The target is a type II toxin-antitoxin system HicB family antitoxin from Streptococcus.

Target sequence: MMLKAYPAIFHKEINGYWVEVPEFAGGTQGGNFEEAMMNAQEFLQAILETHQKEGITWPNPSDMEQKSCTDSSANLVKVEVHENQLKL

Starting binder sequence: MNVERAVRIVVRMIERKLRRGRVLGVKILASKSEDEEEIREFVELLRSRLRELGIDVDITVEYGEVKMPPYREGILHIMLSPNLLVEVELEPR

Here is the predicted structure of the unmutated complex.
């Protein structure tokens, strides 16, 4: 209810990760896994906050599986967002 | 494109970075398939919202192939769609 997790694909690069968020056809980037995760969380929270301000319910997360990632340098990660942390 | 939603996303991500730095500039990479008038609306609204936050910087638009570039420290990348990427250059404090 107050916690949702959306699938994201973390693509390993030479100097970091770029993150694909299929649910919203978007993404972000980071210089290491922790930075990429933080930016992905912020990206998702920004999207979901705009949904909330417009009165649009959060979509249910997709049920993606690791086998959807055909690239060995790509990993499926569930990115957690907290509904209570969307106040600003 | 929902211009207001797109701007809100970009502004929100920028706001979360302001605690640790300031914005030096914004570059928008748009596919040639994008509507130039709609991109102009996006830029103008983004500029307006950033000015409300005290951010008055150059916003440039480049049309071409949109892809996530290699990581560079100090650049916040926000891919809003496969055809629209926003790069925010940040100065660390």
């Amino acid at each position: 209810m107050m916690l949702k997790a959306y699938p994201a694909i973390f693509h390993k690069e030479i100097n970091g990760y770029w993150v694909e968020v299929p649910e919203f056809a978007g993404g972000t980037q980071g210089g290491n896994f922790e930075e990429a995760m933080m930016n992905a969380q912020e990206f998702l929270q920004a999207i979901l906050e705009t949904h909330q301000k417009e009165g649009i319910t959060w979509p249910n997360p997709s049920d993606m599986e690791q086998k959807s990632c055909t690239d060995s340098s790509a990993n499926l990660v569930k990115v957690e967002v907290h509904e209570n942390q969307l106040k600003l | 494109m929902n211009v207001e939603r797109a701007v809100r996303i970009v502004v929100r991500m920028i706001e979360r970075k302001l605690r640790r730095g300031r914005v030096l500039g914004v570059k928008i990479l748009a596919s040639k398939s994008e509507d130039e008038e709609e991109i102009r609306e996006f830029v103008e609204l983004l500029r307006s919202r950033l000015r409300e936050l005290g951010i008055d910087v150059d916003i440039t638009v480049e049309y071409g192939e949109v892809k996530m570039p290699p990581y560079r420290e100090g650049i916040l990348h926000i891919m809003l769609s496969p055809n629209l990427l926003v790069e925010v250059e940040l100065e660390p404090r």

All structures and effects on binding described here came from computation, and none from experiment.

## Design 1: positions 8, 31 and 77

The first replacements in the binder were R8->Y, S31->A and H77->A. R8, on helix 1, touched target T50 and formed a salt bridge with E54. H77, on strand 3, hydrogen-bonded to target T28 and Q29, while loop residue S31 had no lasting contact.

The design was predicted to strengthen binding and became the template, the best design so far and the basis for further replacements. Y8 lay across target A46, E49, T50 and K53 and hydrogen-bonded to E49, while A77 kept the backbone bond to T28. The ring's broader coverage was a plausible cause, though it was not tested alone.

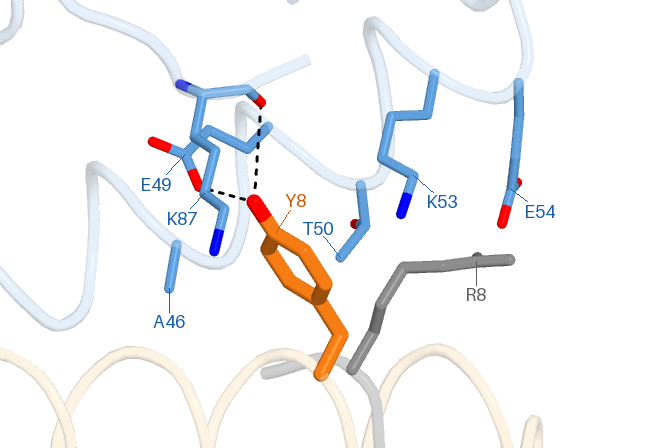
Binder R8->Y beside target E49, T50, K53 and E54, with the old side chain gray, the new one orange and target residues blue. These views use one predicted model apiece and draw its polar contacts as dashes; some don't hold up in repeat predictions, and the text doesn't count them.

## Design 2: positions 8, 13 and 80

Y8->M, M13->K and L80->Y were combined. Y8 covered the target helix around T50, M13 on helix 1 rested against target N39, E42 and F43, and L80 on strand 3 grazed target F24 and A25.

This was a far poorer predicted binder. M8 reached only target T50, and Y80 stayed marginal. K13 formed a salt bridge with target E42 but put a charge beside F43, which lost contact with binder I9. Both the lost ring and the new charge may have been costly.

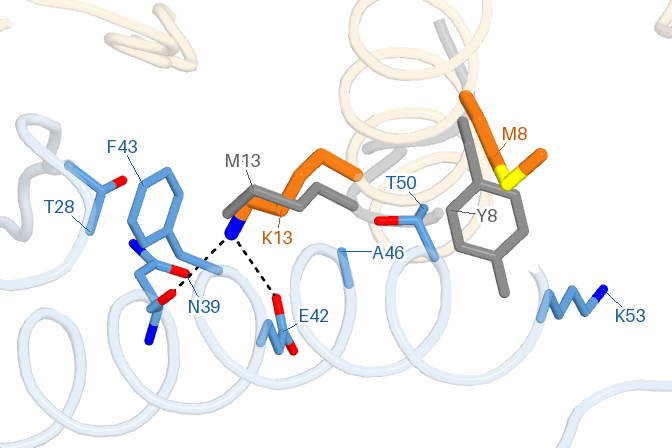
Binder M13->K and Y8->M with target N39, E42, F43 and T50.

## Design 3: position 71

Y71->F removed the hydroxyl from a loop residue lying over target N15, Q29, G30 and G31.

Predicted binding was essentially unchanged, and the template stayed. F71 touched the same residues, suggesting the hydroxyl was dispensable.

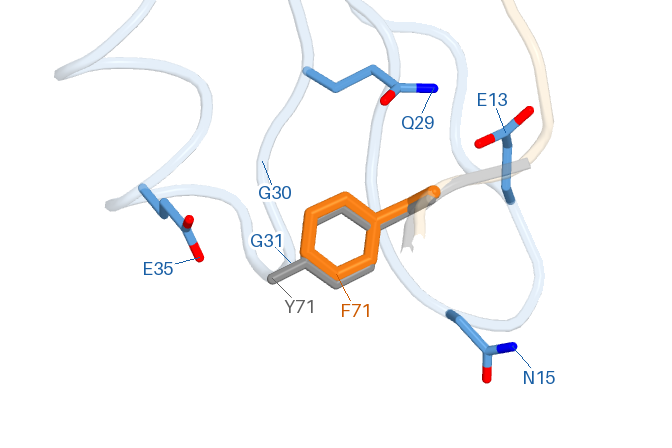
Binder Y71->F with target N15, Q29, G30 and G31.

## Design 4: positions 8, 9 and 71

Y8->N, I9->S and Y71->T shrank three interface side chains. Besides the patches under the two tyrosines, this involved target F43, A46 and I47, which I9 touched from helix 1.

The combination was predicted to weaken binding. N8 retained only target T50, and S9 only I47. T71 hydrogen-bonded to target E13 and Q29 but left G31. The new bonds apparently could not offset the reduced nonpolar coverage.

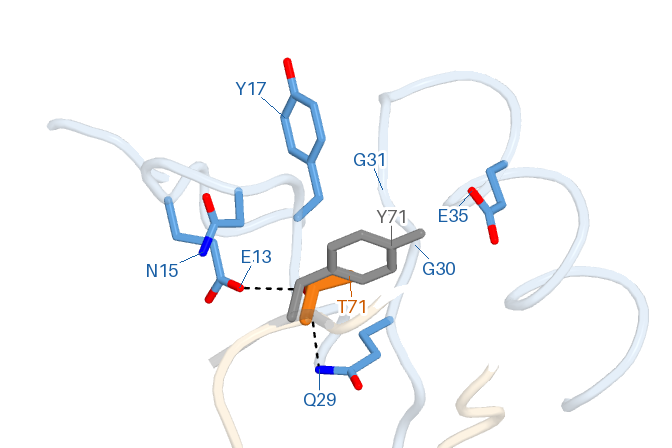
Binder Y71->T with target E13, N15, Q29, G30 and G31.

## Design 5: positions 77 and 80

A77->E and L80->F both lay on strand 3, where A77 touched target Q29 and L80 sat at the interface's edge.

Predicted binding held level, so neither was kept. E77 preserved the Q29 contact and the hydrogen bond to target T28, which needs only the binder's backbone. F80 remained peripheral.

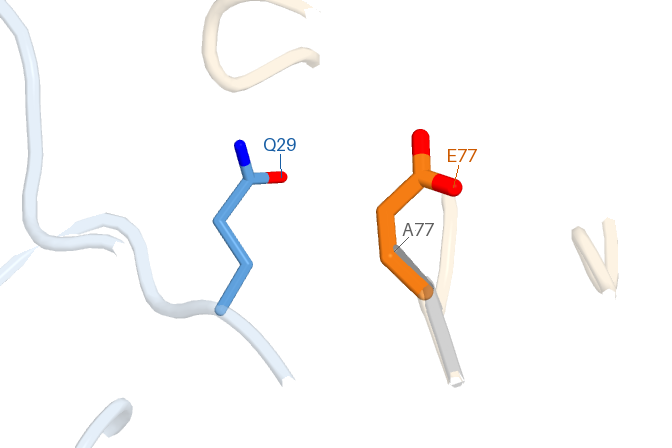
Binder A77->E with target Q29.

## Design 6: position 71

Y71->R put a charge in place of the ring covering target N15 and Q29 to G31.

No appreciable change in binding was predicted, and Y71 stayed. R71 lost target N15 but still spanned Q29 to G31 and formed a salt bridge with E35. A long side chain could apparently substitute for the ring.

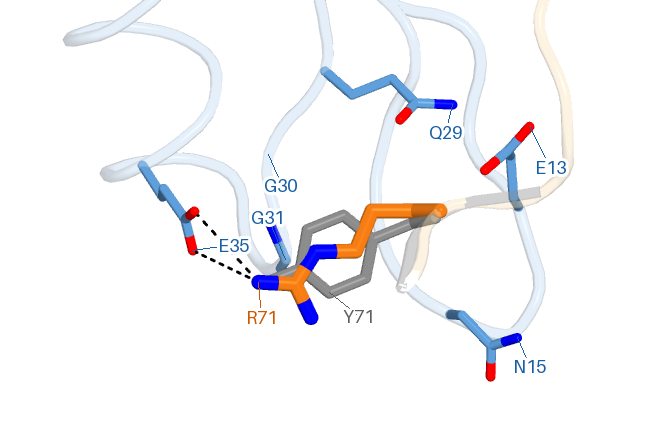
Binder Y71->R with target N15, Q29, G30, G31 and E35.

## Design 7: positions 8, 13 and 15

Y8->N, M13->K and E15->W all altered helix 1. Y8 hydrogen-bonded to target E49, M13 lay against target F43, and E15 paired with target K87.

Predicted binding weakened sharply. N8 touched only target T50, and W15 found no stable partner. K13 again paired with target E42, while binder I9 again lost F43. The resemblance to design 2 pointed to positions 8 and 13 without separating them.

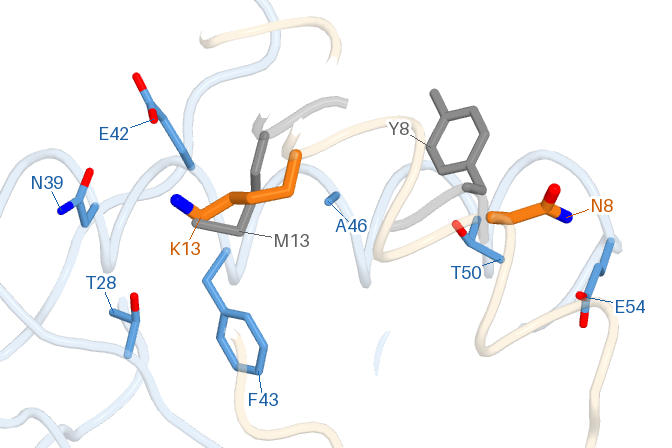
Binder M13->K and Y8->N with target E42, F43 and T50.

## Design 8: positions 76, 80 and 81

L76->F, L80->M and S81->Q changed strand 3 residues that only brushed the target: L76 at T28 and N39, L80 at F24 and A25, and S81 at A25.

This was a comparable predicted binder and was set aside. F76 settled against target N39 and Q81 against A25, but binder M13 and M79 lost contacts, perhaps cancelling any gain.

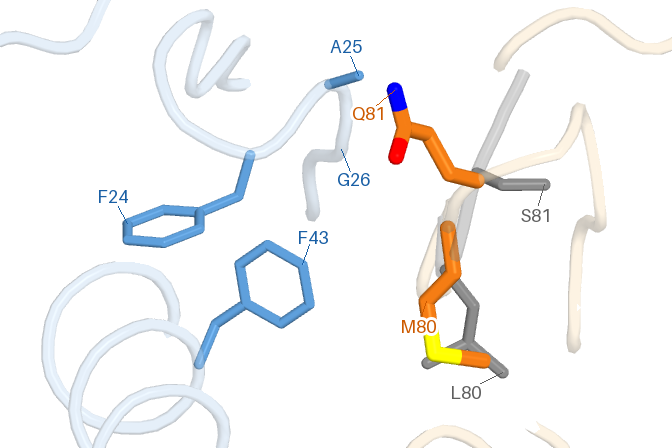
Binder L80->M and S81->Q with target F24, A25, G26 and F43.

## Design 9: positions 24 and 68

L24->I changed a strand 1 residue with no persistent target contact, and M68->P a loop residue touching target W18, T28 and Q29.

The pair gave a better predicted binder and became the template. I24 stayed off the interface. P68 touched only target W18, but binder P69 and M79 now joined it there. Proline may have stiffened the loop in a shape suited to the tryptophan, though a contribution from I24 could not be excluded.

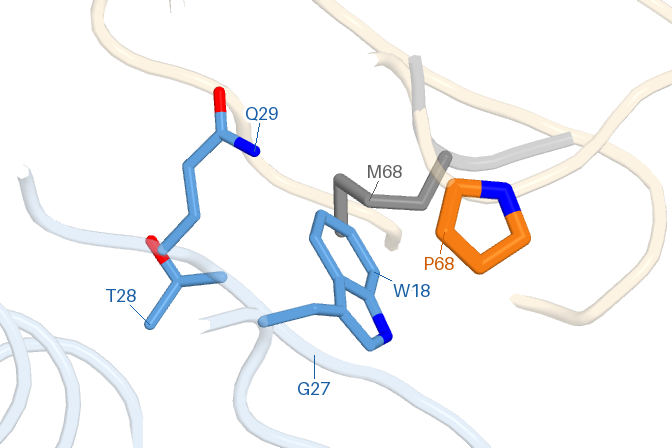
Binder M68->P with target W18, T28 and Q29.

## Design 10: position 16

R16->E reversed the charge of a helix 1 residue resting against target E42.

This replacement was predicted to strengthen binding and joined the template. E16 sat close to the like-charged E42, so its own contacts did not explain the gain. The benefit may have been indirect: binder Y8 gained a hydrogen bond to the backbone of target K87, and binder R12 now touched that lysine.

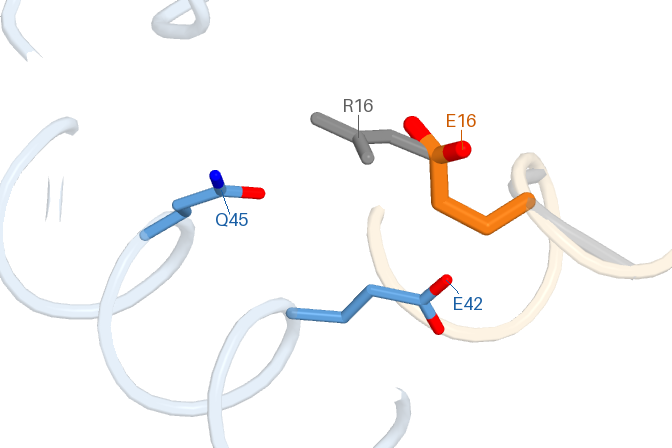
Binder R16->E with target E42 and Q45.

## Design 11: positions 9 and 77

I9->V shortened the side chain against target F43, A46 and I47, and A77->E lengthened the one beside target Q29.

Binding was predicted to stay much the same, and the template stood. V9 kept all three contacts, suggesting that a smaller branched hydrophobe sufficed. E77 reached target W18, while binder Y71 lost a hydrogen bond to target E35.

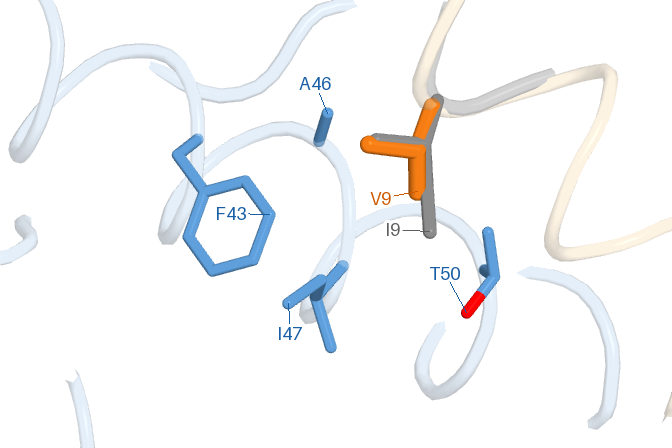
Binder I9->V with target F43, A46 and I47.

## Design 12: position 82

P82->W enlarged a loop residue touching target A25.

The replacement was predicted to be neutral and was dropped. W82 spread over target E20, P22, A25 and G26 and made a backbone hydrogen bond with A25. Binder M79 lost side-chain contact with target G27, possibly offsetting this.

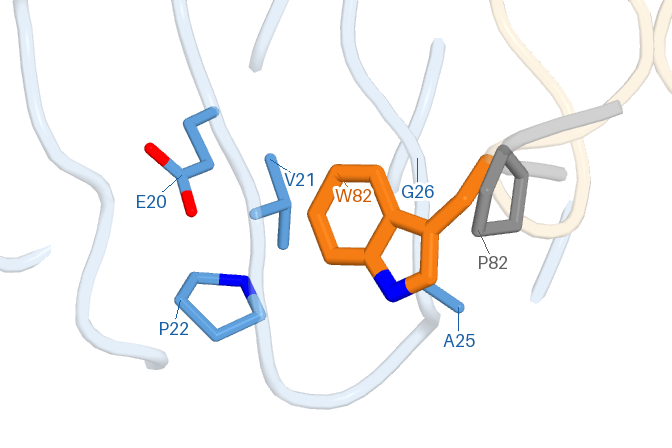
Binder P82->W with target E20, P22, A25 and G26.

## Design 13: positions 69, 71 and 78

P69->F, Y71->S and I78->Y came together. P69 touched target W18 and bonded through its backbone to Q29, Y71 covered target Q29 to G31, and I78 on strand 3 met target F43.

The result was a poorer predicted binder. F69 only skimmed target W18 and Q29, and S71 made just a hydrogen bond to the backbone of G30. Y78 kept target F43 and added T28. The loop's loosened grip was the likeliest cause.

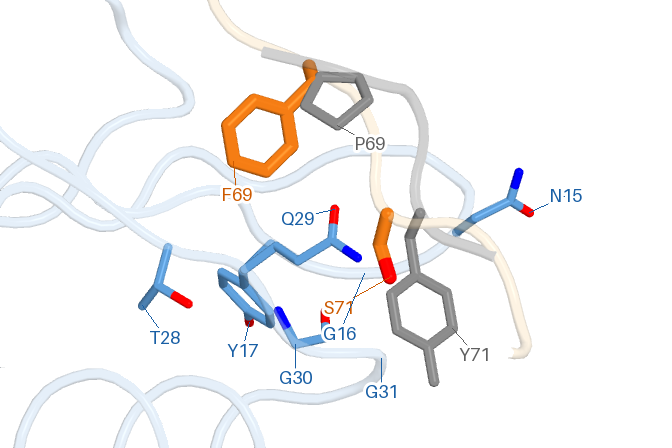
Binder Y71->S and P69->F with target N15, Q29, G30 and G31.

## Design 14: positions 8, 16 and 21

Y8->N, E16->R and G21->Y were combined. Y8 engaged target E49, T50, K53 and K87, E16 lay by target E42, and G21 on strand 1 had no regular contact.

These were predicted to weaken binding greatly. N8 scarcely reached the target, and Y21 stayed clear of it. R16 formed a salt bridge with target E49, but binder Y8's and R12's links to target K87 were gone. Reversing design 10 and removing the ring probably both contributed.

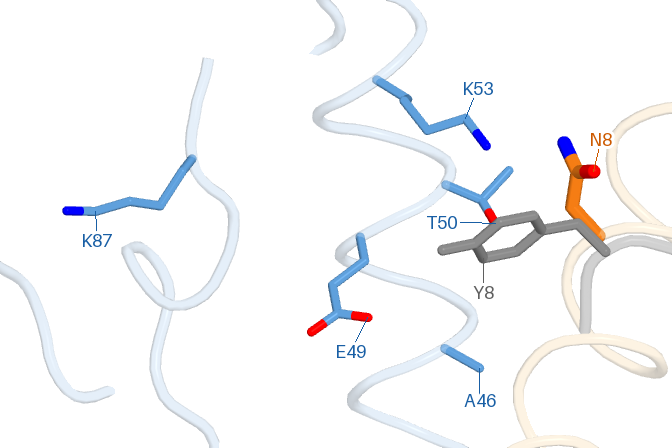
Binder Y8->N with target E49, T50, K53 and K87.

## Design 15: position 13

M13->L changed the residue against target N39, E42 and F43.

It was an equivalent predicted binder, so M13 stayed. L13 exchanged target N39 for A46 and kept E42 and F43. Binder I9 lost F43 here too, so that loss alone was unlikely to explain the K13 designs.

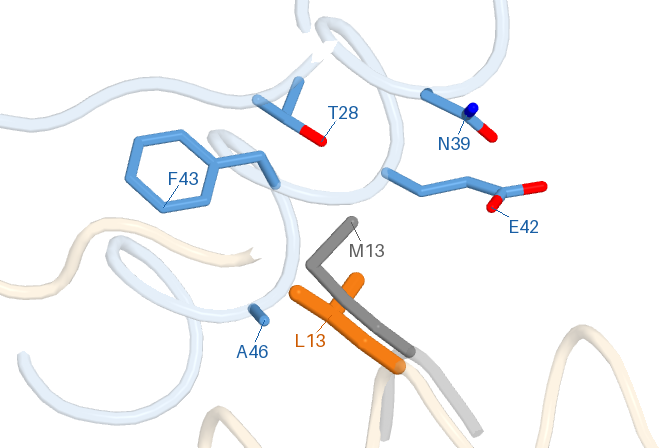
Binder M13->L with target N39, E42, F43 and A46.

## Design 16: positions 12, 31 and 68

R12->F was joined by two reversions, A31->S and P68->M. R12 on helix 1 formed a salt bridge with target E49 and touched K87, A31 was off the interface, and P68 rested on target W18.

Weaker binding was predicted. F12 lay along target E42, Q45, A46 and E49 without the salt bridge. M68 regained target T28 and Q29, but binder P69 and M79 left W18. Either the lost charge pair or the dispersed cluster could have been responsible.

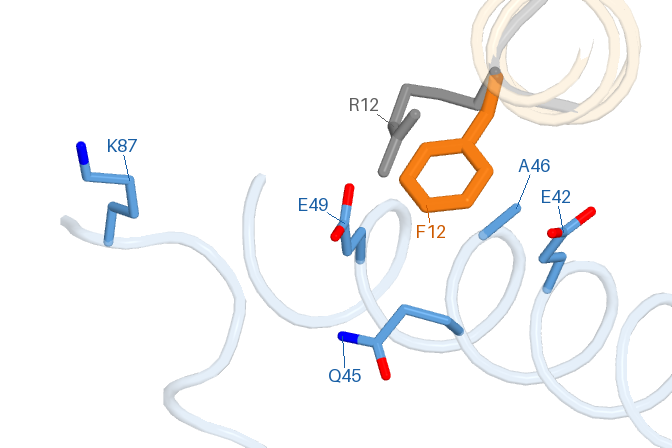
Binder R12->F with target E42, Q45, A46, E49 and K87.

## Design 17: position 81

S81->N changed a strand 3 residue that just brushed target A25.

Predicted binding hardly moved, and the template was retained. N81 was equally peripheral, which probably explained the indifference.

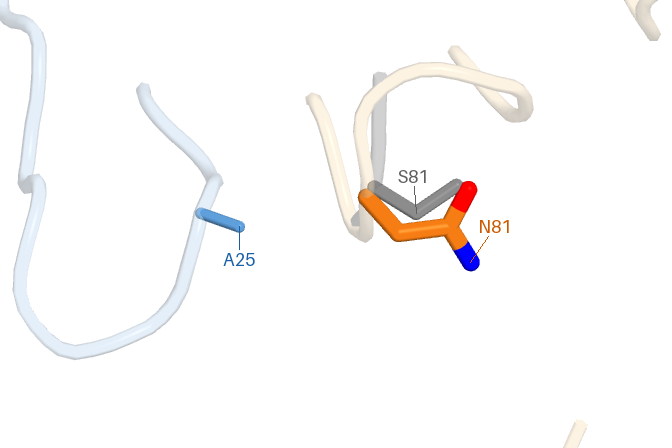
Binder S81->N with target A25.

## What the predictions favored

Design 10 was best overall, a far better predicted binder than the start. It carried R8->Y, R16->E, L24->I, S31->A, M68->P and H77->A.

Its sequence: MNVERAVYIVVRMIEEKLRRGRVIGVKILAAKSEDEEEIREFVELLRSRLRELGIDVDITVEYGEVKPPPYREGILAIMLSPNLLVEVELEPR

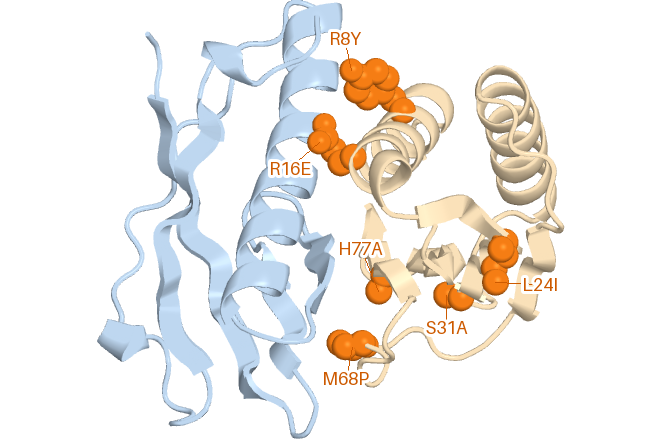
The whole final complex, with the target pale blue, the binder pale orange and side chains differing from the start as orange spheres.

Along binder helix 1, the predictions favored tyrosine at 8 over target E49, T50 and K53, and nonpolar side chains at 9 (isoleucine or valine) and 13 (methionine or leucine) around target F43 and A46. Binder R5, R12 and K17 paired with target E54, E49 and E42. At 16, glutamate was preferred to arginine despite the nearby acid.

In the binder's loop, they favored prolines at 68 and 69 against target W18, and a large side chain at 71 over target Q29 to G31. Strand 3 supplied backbone hydrogen bonds from 77 and 79 to target T28 and G27, with binder I78 against target F43. Added bulk at 76 or 80 to 82 brought no clear predicted gain.

The choices to avoid, all seen only in combinations, were loss of the ring at 8, serine at 9, lysine at 13, phenylalanine at 12 or 69, and short polar residues at 71.